# Side-chain edits in an antibody Fv against a RelE/ParE family toxin

The target is a type II toxin-antitoxin system RelE/ParE family toxin from Betaproteobacteria.

Target sequence: MPRLIVTERAVEGLERCRRFLSRKAPEAARRAAQIISQQLLHLEKTPAIGRPVDGPPELRELVIPFGDSGYVALYLHDTNDDTVYVLAFRHQHEAGY

Starting Fv, numbered sequentially along each chain: VH: QVQLVQSGAEVKKPGASVKVSCKASGYTFDDYYMHWVRQAPGQGLEWMGYIYFLMGWANYHQNFKDRVTMTRDTSISTAYMELSRLRSDDTAVYYCARMSASDEYGDALAPWGQGTTVTVSS VL: DIVMSQSPSSLSASVGDRVTITCKSSQSLLDSDDGDNLLAWYQQKPGKSPKLLIYWASTRASGVPDRFSGSGSGTDFTLTISSLQPEDFATYYCQQTNYKPTFGQGTKLEIK

This is the structural model for those sequences.
């Protein structure tokens, strides 16, 4: 089972998303954190679950539905060291990572 | 009300490692981050990093990145900070401090643990 | 890192005095989305851990007396104690509360 590493850039995106939601709706922010955590943990079991994106063939996006919108995690599975790297994180309505 | 209780004082030789624990007790339904901050004798506060308690993801200050490891055990509500390759200038009081992931204190740190004195000497 | 600079480094005052401590950041702490300033103030007495006083630059934490107030925006921030009490002699730290927090170097408030 590959290990999961969340990179510094992905942590920055996770924190940005948490801070935004926690100020508007703290209970929703708690629920979002649990769902995001569960979905990212699924990458350890099923690293190919996300959609491929244009560019390097190992690069994928995991779409995480939440309410009327959701979040997107950019990740890759490096089969050489059997590790899933979460490279970036954003809300679906953000312009980019 | 959350209380943070840290492990006791440590005396170490240069080159050794130290592992400080921080146990959270009381009402803990809120999602949170545990920060680690140290204070050398007569000096100010120096942020070392944090761990996101739910997932175990850590973020370290660049000055400690190569020597620090932050972990947690969710079954006993305890966070750990391990600092390796100790030097005499690592002598300090090491604090854990909680940051609520909710809007309670706007990402400020409250409460703080009582501190753990680590002395590095030959 | 965001550098936090406090002034003065030490200060002598008497009970009943009005005291002002300043903190400057190397970049704006104003959150463009919410308009909140990502700054906190802490009090630390000798041999004790720090205690949160102010967050979001101007909001008092629970149980903090009204004589403590924070103000400022962007890069320039002030902690004011309107009428100094004997228990207020301590060291005060500002902290930016962004993703990778940093502290000011501290201001020691001493009895005159």

All structures and binding effects described here are computed predictions, not measurements.

## Trial 1: VH Met55Ser / VL Tyr99Val

Swap in VH Met55Ser / VL Tyr99Val and predicted binding ends up far weaker than for the starting design, our first reference. VH Met55 lay against target Ser37 and Leu41, and VL Tyr99 against target Glu12 and Glu15. The variant cannot be placed reliably. Smaller side chains probably sacrifice packing, though neither edit can be blamed alone.

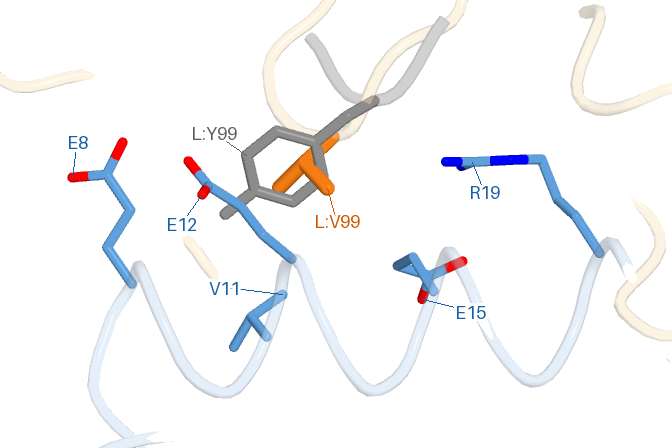
VL Tyr99Val, old side chain gray and new orange, with target Glu8, Val11, Glu12, Glu15 and Arg19 in blue. Each close-up shows one of several predicted models, with close polar atoms joined by dashes; a bond that most other predictions lack is treated as absent in the text.

## Trial 2: VL Asp36Glu

Upon VL Asp36Glu, the complex is predicted to form about as readily. Either acid at this CDR-L1 position only grazes target Arg23, so the extra methylene seems to offer little. The reference stands.

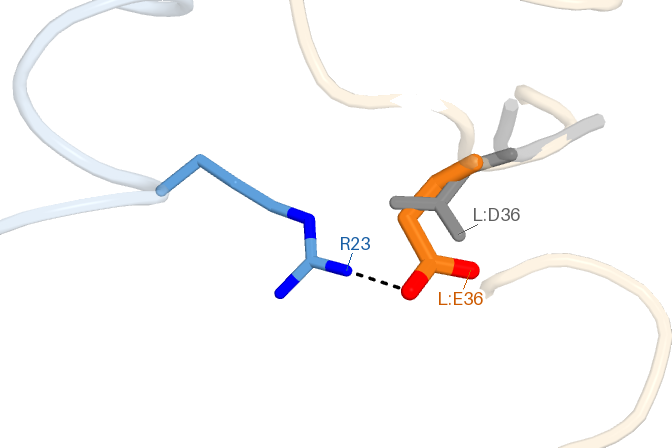
VL Asp36Glu beside target Arg23.

## Trial 3: VH Trp57Leu

With VH Trp57Leu, modelled target engagement is comparable to the reference. The CDR-H2 indole covered target Val6, Leu14 and Leu40, whereas leucine reaches only Val6. VH Leu54 and Met55 pick up target Ser37 and Leu40 respectively, which may compensate. The edit is not kept.

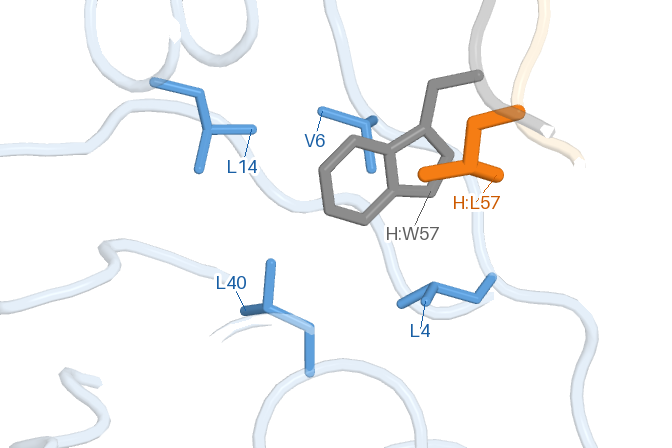
VH Trp57Leu with target Leu4, Val6, Leu14 and Leu40.

## Trial 4: VH Trp57Asp / VL Asp36Trp

VH Trp57Asp / VL Asp36Trp renders the modelled binder less sticky and is dropped. Like leucine, VH Asp57 retains only target Val6, while VL Trp36 still just skims target Arg23. A carboxylate beside a hydrophobic patch is a plausible cost, but the VL edit could contribute.

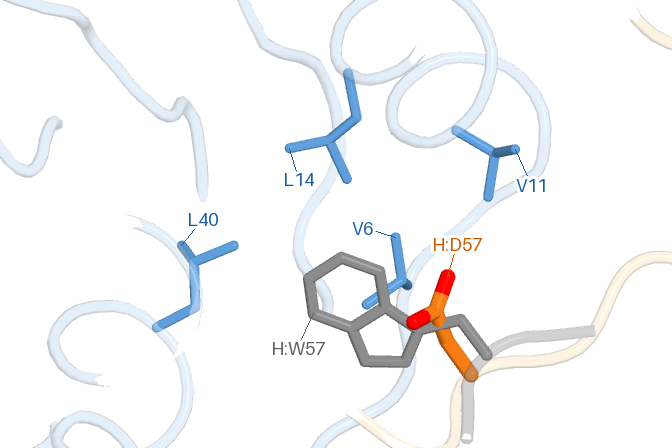
VH Trp57Asp with target Val6, Val11, Leu14 and Leu40.

## Trial 5: VL Asp34Asn / VL Tyr99Phe

Checked in silico, VL Asp34Asn / VL Tyr99Phe looks like a large upgrade. VL Asn34 trades a salt bridge to target Arg23 for packing against it and a hydrogen bond to the target's Arg19 backbone. In CDR-L3, VL Phe99 keeps target Glu12 and Glu15 and adds Glu8 and Val11, perhaps because the ring settles better without its hydroxyl. VL Asp33 and Leu38 also gain packing on target Phe20 and Arg19 respectively. The credit cannot be divided, and the pair becomes the reference.

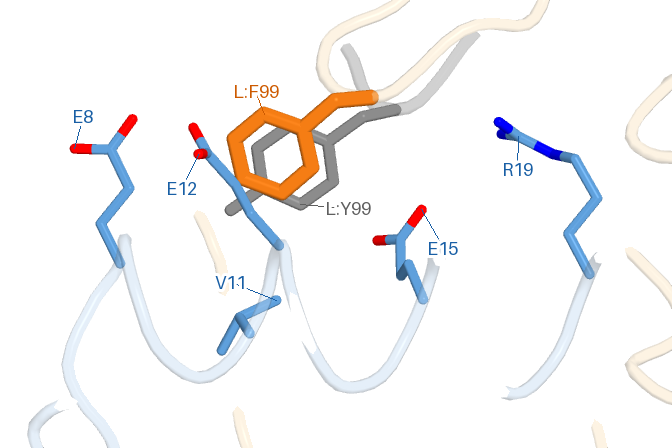
VL Tyr99Phe with target Glu8, Val11, Glu12 and Glu15.

## Trial 6: VH Asp103Lys / VL Asp31Tyr

Swap in VH Asp103Lys / VL Asp31Tyr and expected binding falls sharply, so the reference stays. VH Asp103 rested on target Ser22 and Arg23, and VL Asp31 brushed target Arg19. No dependable pose emerges, but removing two acids and adding a lysine near these arginines probably spoils the charge match.

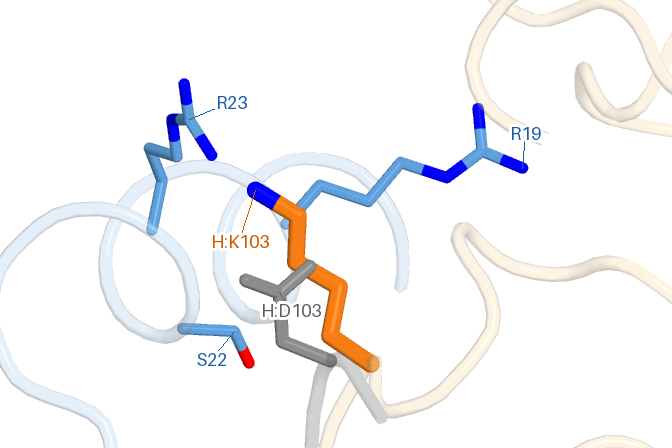
VH Asp103Lys with target Arg19, Ser22 and Arg23.

## Trial 7: VH Asp107Asn / VL Asp36Tyr

Upon VH Asp107Asn / VL Asp36Tyr, the complex is predicted to form far less readily. In the reference, VH Asp107 in CDR-H3 pairs with target Arg18 and Arg19, and VL Asp36 now pairs with target Arg23. Neutral replacements cannot make those salt bridges, a likely reason the variant has no convincing placement. Neither edit is retained.

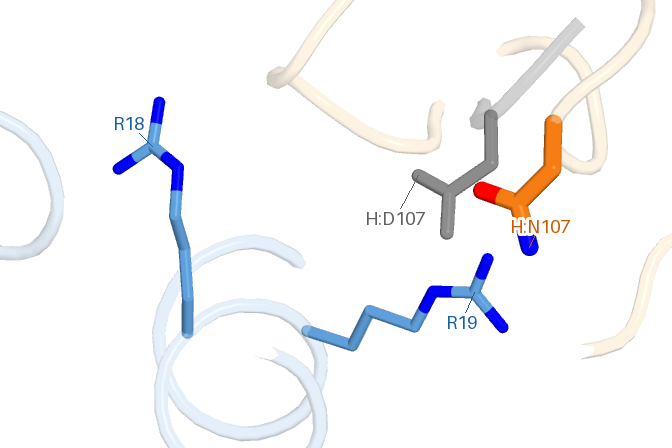
VH Asp107Asn with target Arg18 and Arg19.

## Trial 8: VH Ser100Trp / VL Asn98Asp

VH Ser100Trp / VL Asn98Asp leaves computed engagement about level, and the reference is unchanged. VL Asp98 turns a hydrogen bond with target Arg19 into a salt bridge, while VH Trp100 finds no stable partner where serine grazed target Arg18. The edits may be neutral or may cancel.

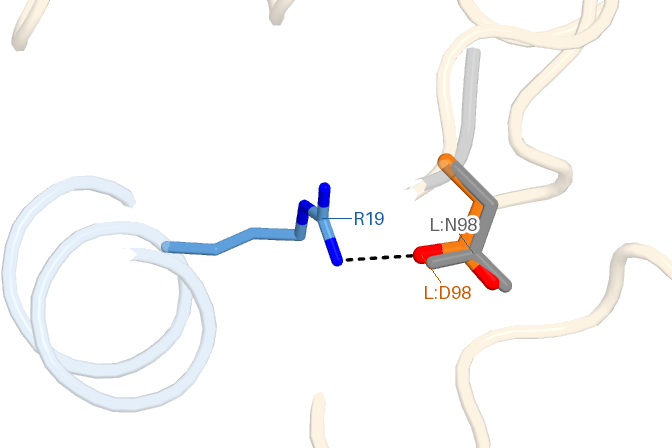
VL Asn98Asp beside target Arg19.

## Trial 9: VL Asp36Tyr

VL Asp36Tyr alone makes the modelled binder less sticky and is set aside. Tyrosine still lies against target Arg23 but forfeits the salt bridge, and VL Asn34, Leu38 and Asn98 lose contacts with target Arg19. The drop is smaller than in trial 7, suggesting that VH Asp107Asn did additional harm there.

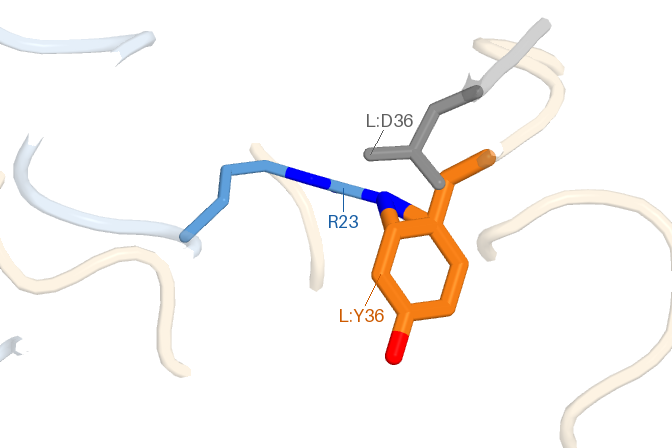
VL Asp36Tyr beside target Arg23.

## Trial 10: VH Tyr52Asn

In silico, VH Tyr52Asn looks like a wash and is not adopted. The tyrosine hardly reached target Ala33 and Ser37, and asparagine holds no lasting contact. VH Leu54 takes up both residues, which may offset packing lost elsewhere.

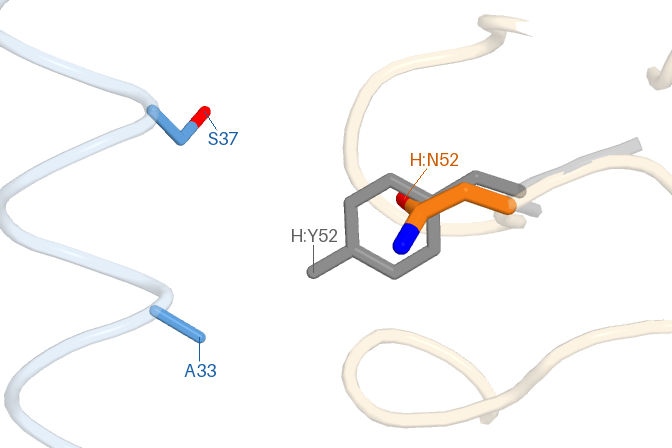
VH Tyr52Asn with target Ala33 and Ser37.

## Trial 11: VL Asp31Leu

Swap in VL Asp31Leu and the binder is predicted to be weaker, so aspartate stays. Both side chains only brush target Arg19, yet VL Asn34 loses its hold on the target's Arg19 backbone and Arg23. The aspartate may act indirectly, through loop shape or overall charge.

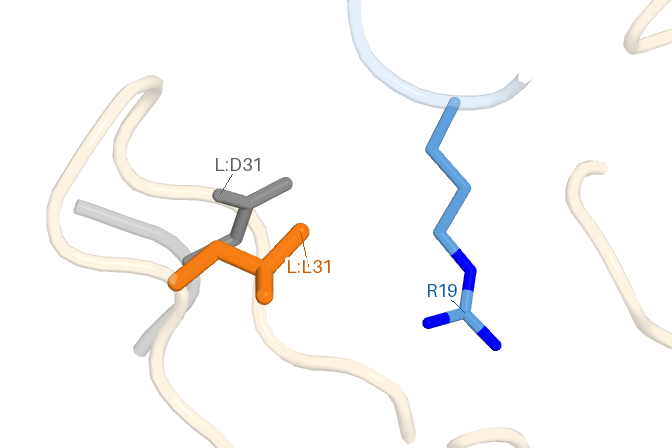
VL Asp31Leu beside target Arg19.

## Trial 12: VH Asp107Ala / VL Lys100Pro

Upon VH Asp107Ala / VL Lys100Pro, the complex is expected to form far less readily, and the pair is discarded. It removes the acid bridging target Arg18 and Arg19 and the lysine bridging target Glu8. Proline might also distort CDR-L3, but there is no trustworthy pose to inspect.

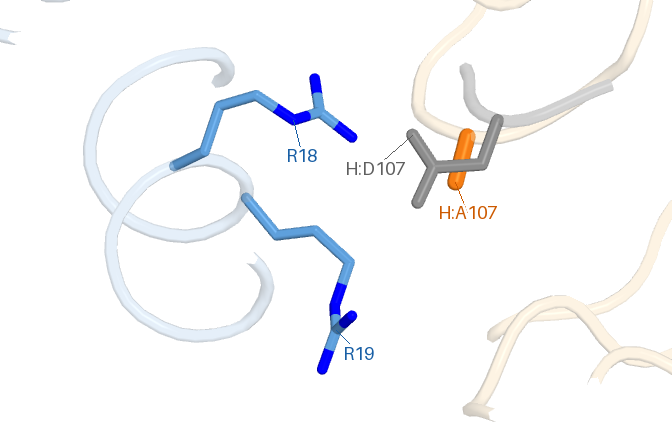
VH Asp107Ala with target Arg18 and Arg19.

## Trial 13: VL Asp31Glu / VL Trp56Glu

With VL Asp31Glu / VL Trp56Glu, predicted engagement is greatly reduced, and the reference holds. VL Asp31 skimmed target Arg19, and VL Trp56 in CDR-L2 lay against target Arg23. Both glutamates, along with VH Asp107, now form salt bridges to Arg23. Crowding acids around one arginine apparently cannot repay the loss of the indole and of the hydrogen bond from VL Asn34 to the target backbone.

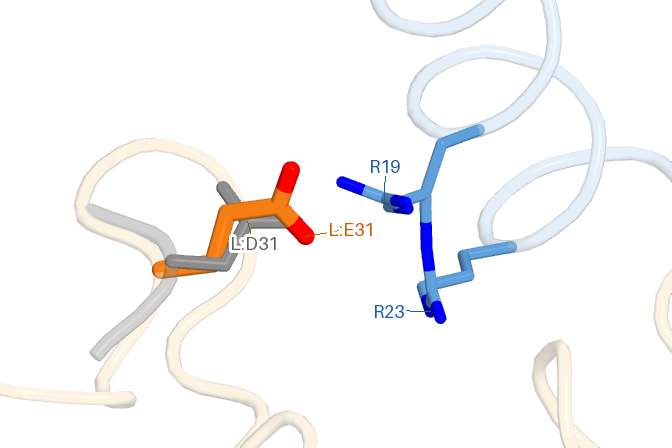
VL Asp31Glu with target Arg19 and Arg23.

## Trial 14: VL Asp31Gly / VL Asp33Asn

VL Asp31Gly / VL Asp33Asn renders the modelled binder much less sticky and goes no further. VL Asn33 keeps the contact with target Phe20, but VL Gly31 loses a marginal one with target Arg19, and VL Asn34 and Leu38 also release that residue. A looser, less acidic CDR-L1 could explain this.

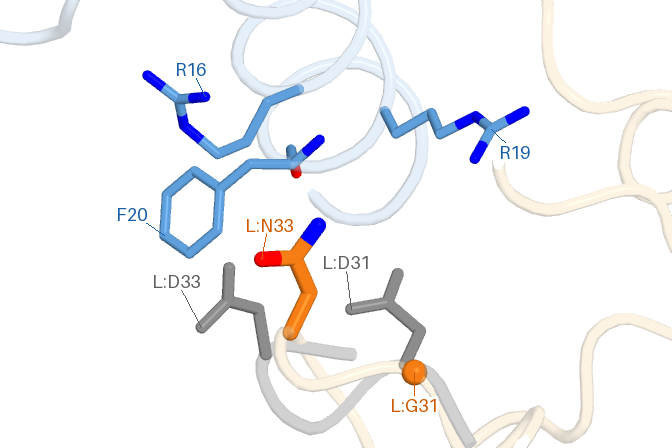
VL Asp31Gly / VL Asp33Asn with target Arg16, Arg19 and Phe20.

## Trial 15: VH Leu54Lys / VH Met99Tyr

Checked computationally, VH Leu54Lys / VH Met99Tyr looks like a large downgrade and is rejected. VH Leu54 scarcely met target Ser37, and VH Met99 scarcely met target Arg18. With such slight contacts and no reliable placement of the variant, the contacts do not explain the loss.

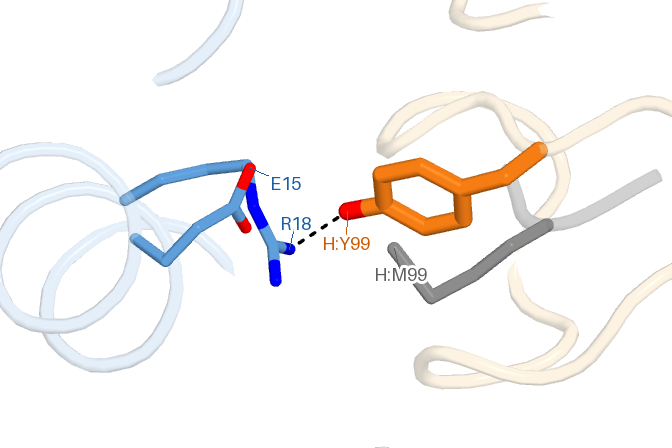
VH Met99Tyr with target Glu15 and Arg18.

## Trial 16: VH Tyr52Phe

Swap in VH Tyr52Phe and predicted binding ends up much like that of the reference, which stays. The ring remains peripheral, near target Ser37. VH Asp31 gains a salt bridge to target Arg30 while VL Thr97 and Asn98 lose hydrogen bonds to target Arg19, possibly an even trade.

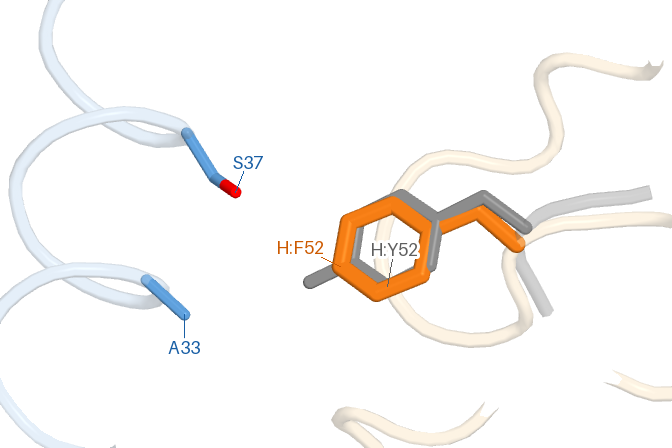
VH Tyr52Phe with target Ala33 and Ser37.

## Trial 17: VH Trp57Leu

Upon VH Trp57Leu, the complex is now predicted to form more readily, and this becomes the reference. Leucine again keeps target Val6 and gives up Leu14 and Leu40. This time VH Leu54 settles against target Ala33 and Gln34 as well as Ser37, so the smaller residue may let CDR-H2 fit that helix better. The same edit was neutral in trial 3, so its value appears to depend on the two VL edits acquired since.

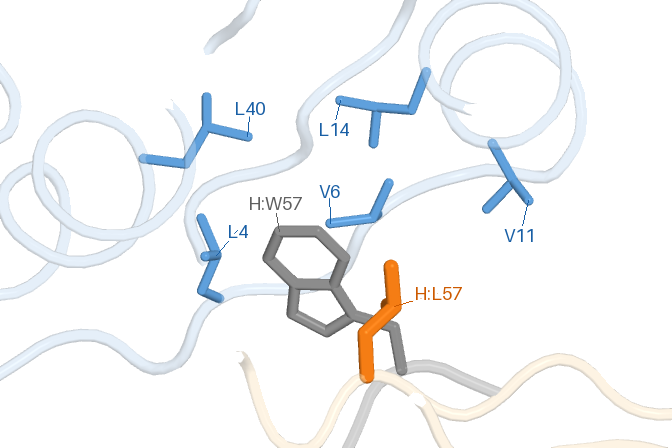
VH Trp57Leu with target Leu4, Val6, Val11, Leu14 and Leu40.

## Trial 18: VH Ser102Thr / VL Asn98Gly

VH Ser102Thr / VL Asn98Gly improves computed engagement over the reference, and both edits are kept. VH Thr102 lightly touches target Ser22, Pro26 and Arg30, where serine had no steady partner. VL Gly98 grazes target Arg19, as asparagine did, and also Glu15. Elsewhere, VH Tyr50, Asn59 and Asp103 gain packing on target Glu15, Val11 and Arg23 respectively. The benefit may come from a small reseating of the loops, and neither edit is isolated.

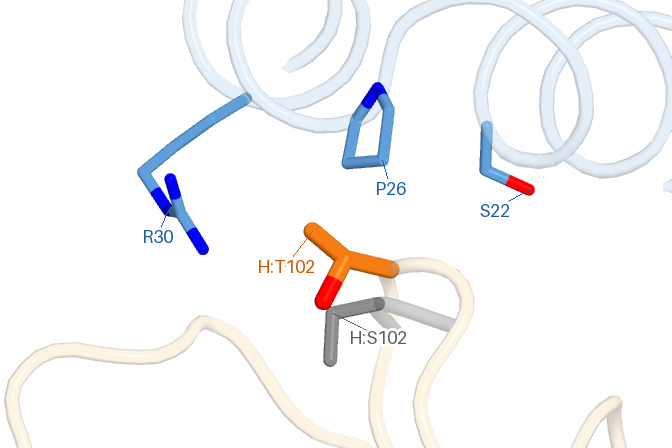
VH Ser102Thr with target Ser22, Pro26 and Arg30.

## The final design and what the target wants

The best design carries VH Trp57Leu / VH Ser102Thr / VL Asp34Asn / VL Asn98Gly / VL Tyr99Phe. It is predicted to bind far better than the start, with a confidently modelled interface.

Final sequence: VH: QVQLVQSGAEVKKPGASVKVSCKASGYTFDDYYMHWVRQAPGQGLEWMGYIYFLMGLANYHQNFKDRVTMTRDTSISTAYMELSRLRSDDTAVYYCARMSATDEYGDALAPWGQGTTVTVSS VL: DIVMSQSPSSLSASVGDRVTITCKSSQSLLDSDNGDNLLAWYQQKPGKSPKLLIYWASTRASGVPDRFSGSGSGTDFTLTISSLQPEDFATYYCQQTGFKPTFGQGTKLEIK

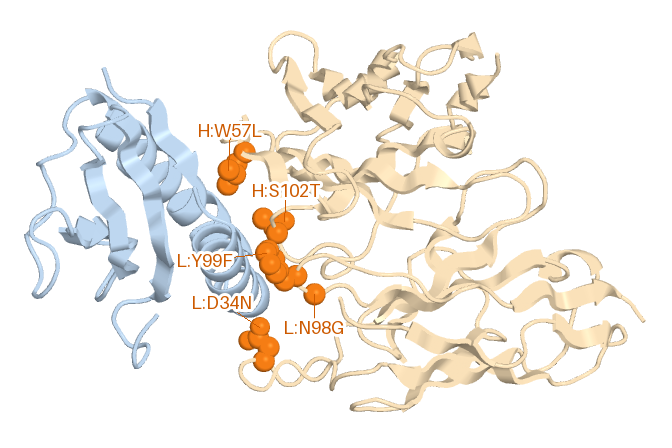
The whole final complex, target pale blue and binder pale orange, with side chains that differ from the start as orange spheres.

The predictions favor well-placed acids facing the target's helical arginines: VH Asp107 for Arg18 and Arg19, and VH Asp103 and VL Asp36 for Arg23. Around these, they favor neutral partners, with VL Asn34 bonding to the target's Arg19 backbone and VL Trp56 lying against its Arg23. The acidic end of that target helix, from Glu8 to Glu15, suits the ring of VL Phe99 and the positive charge of VL Lys100. In CDR-H2, the preferred set is nonpolar, with VH Leu54, Met55 and Leu57 covering target Val6 and the helix face from Ala33 to Leu40.

VH position 52 tolerates both replacements tried, whereas every variant replacing VL Asp31 is predicted to bind worse, despite that residue's slight contact. The predictions also argue against neutralizing VH Asp107 or VL Asp36 and, from paired edits only, against putting charge into the CDR-H2 patch or trading aromatic packing for more salt bridges to target Arg23.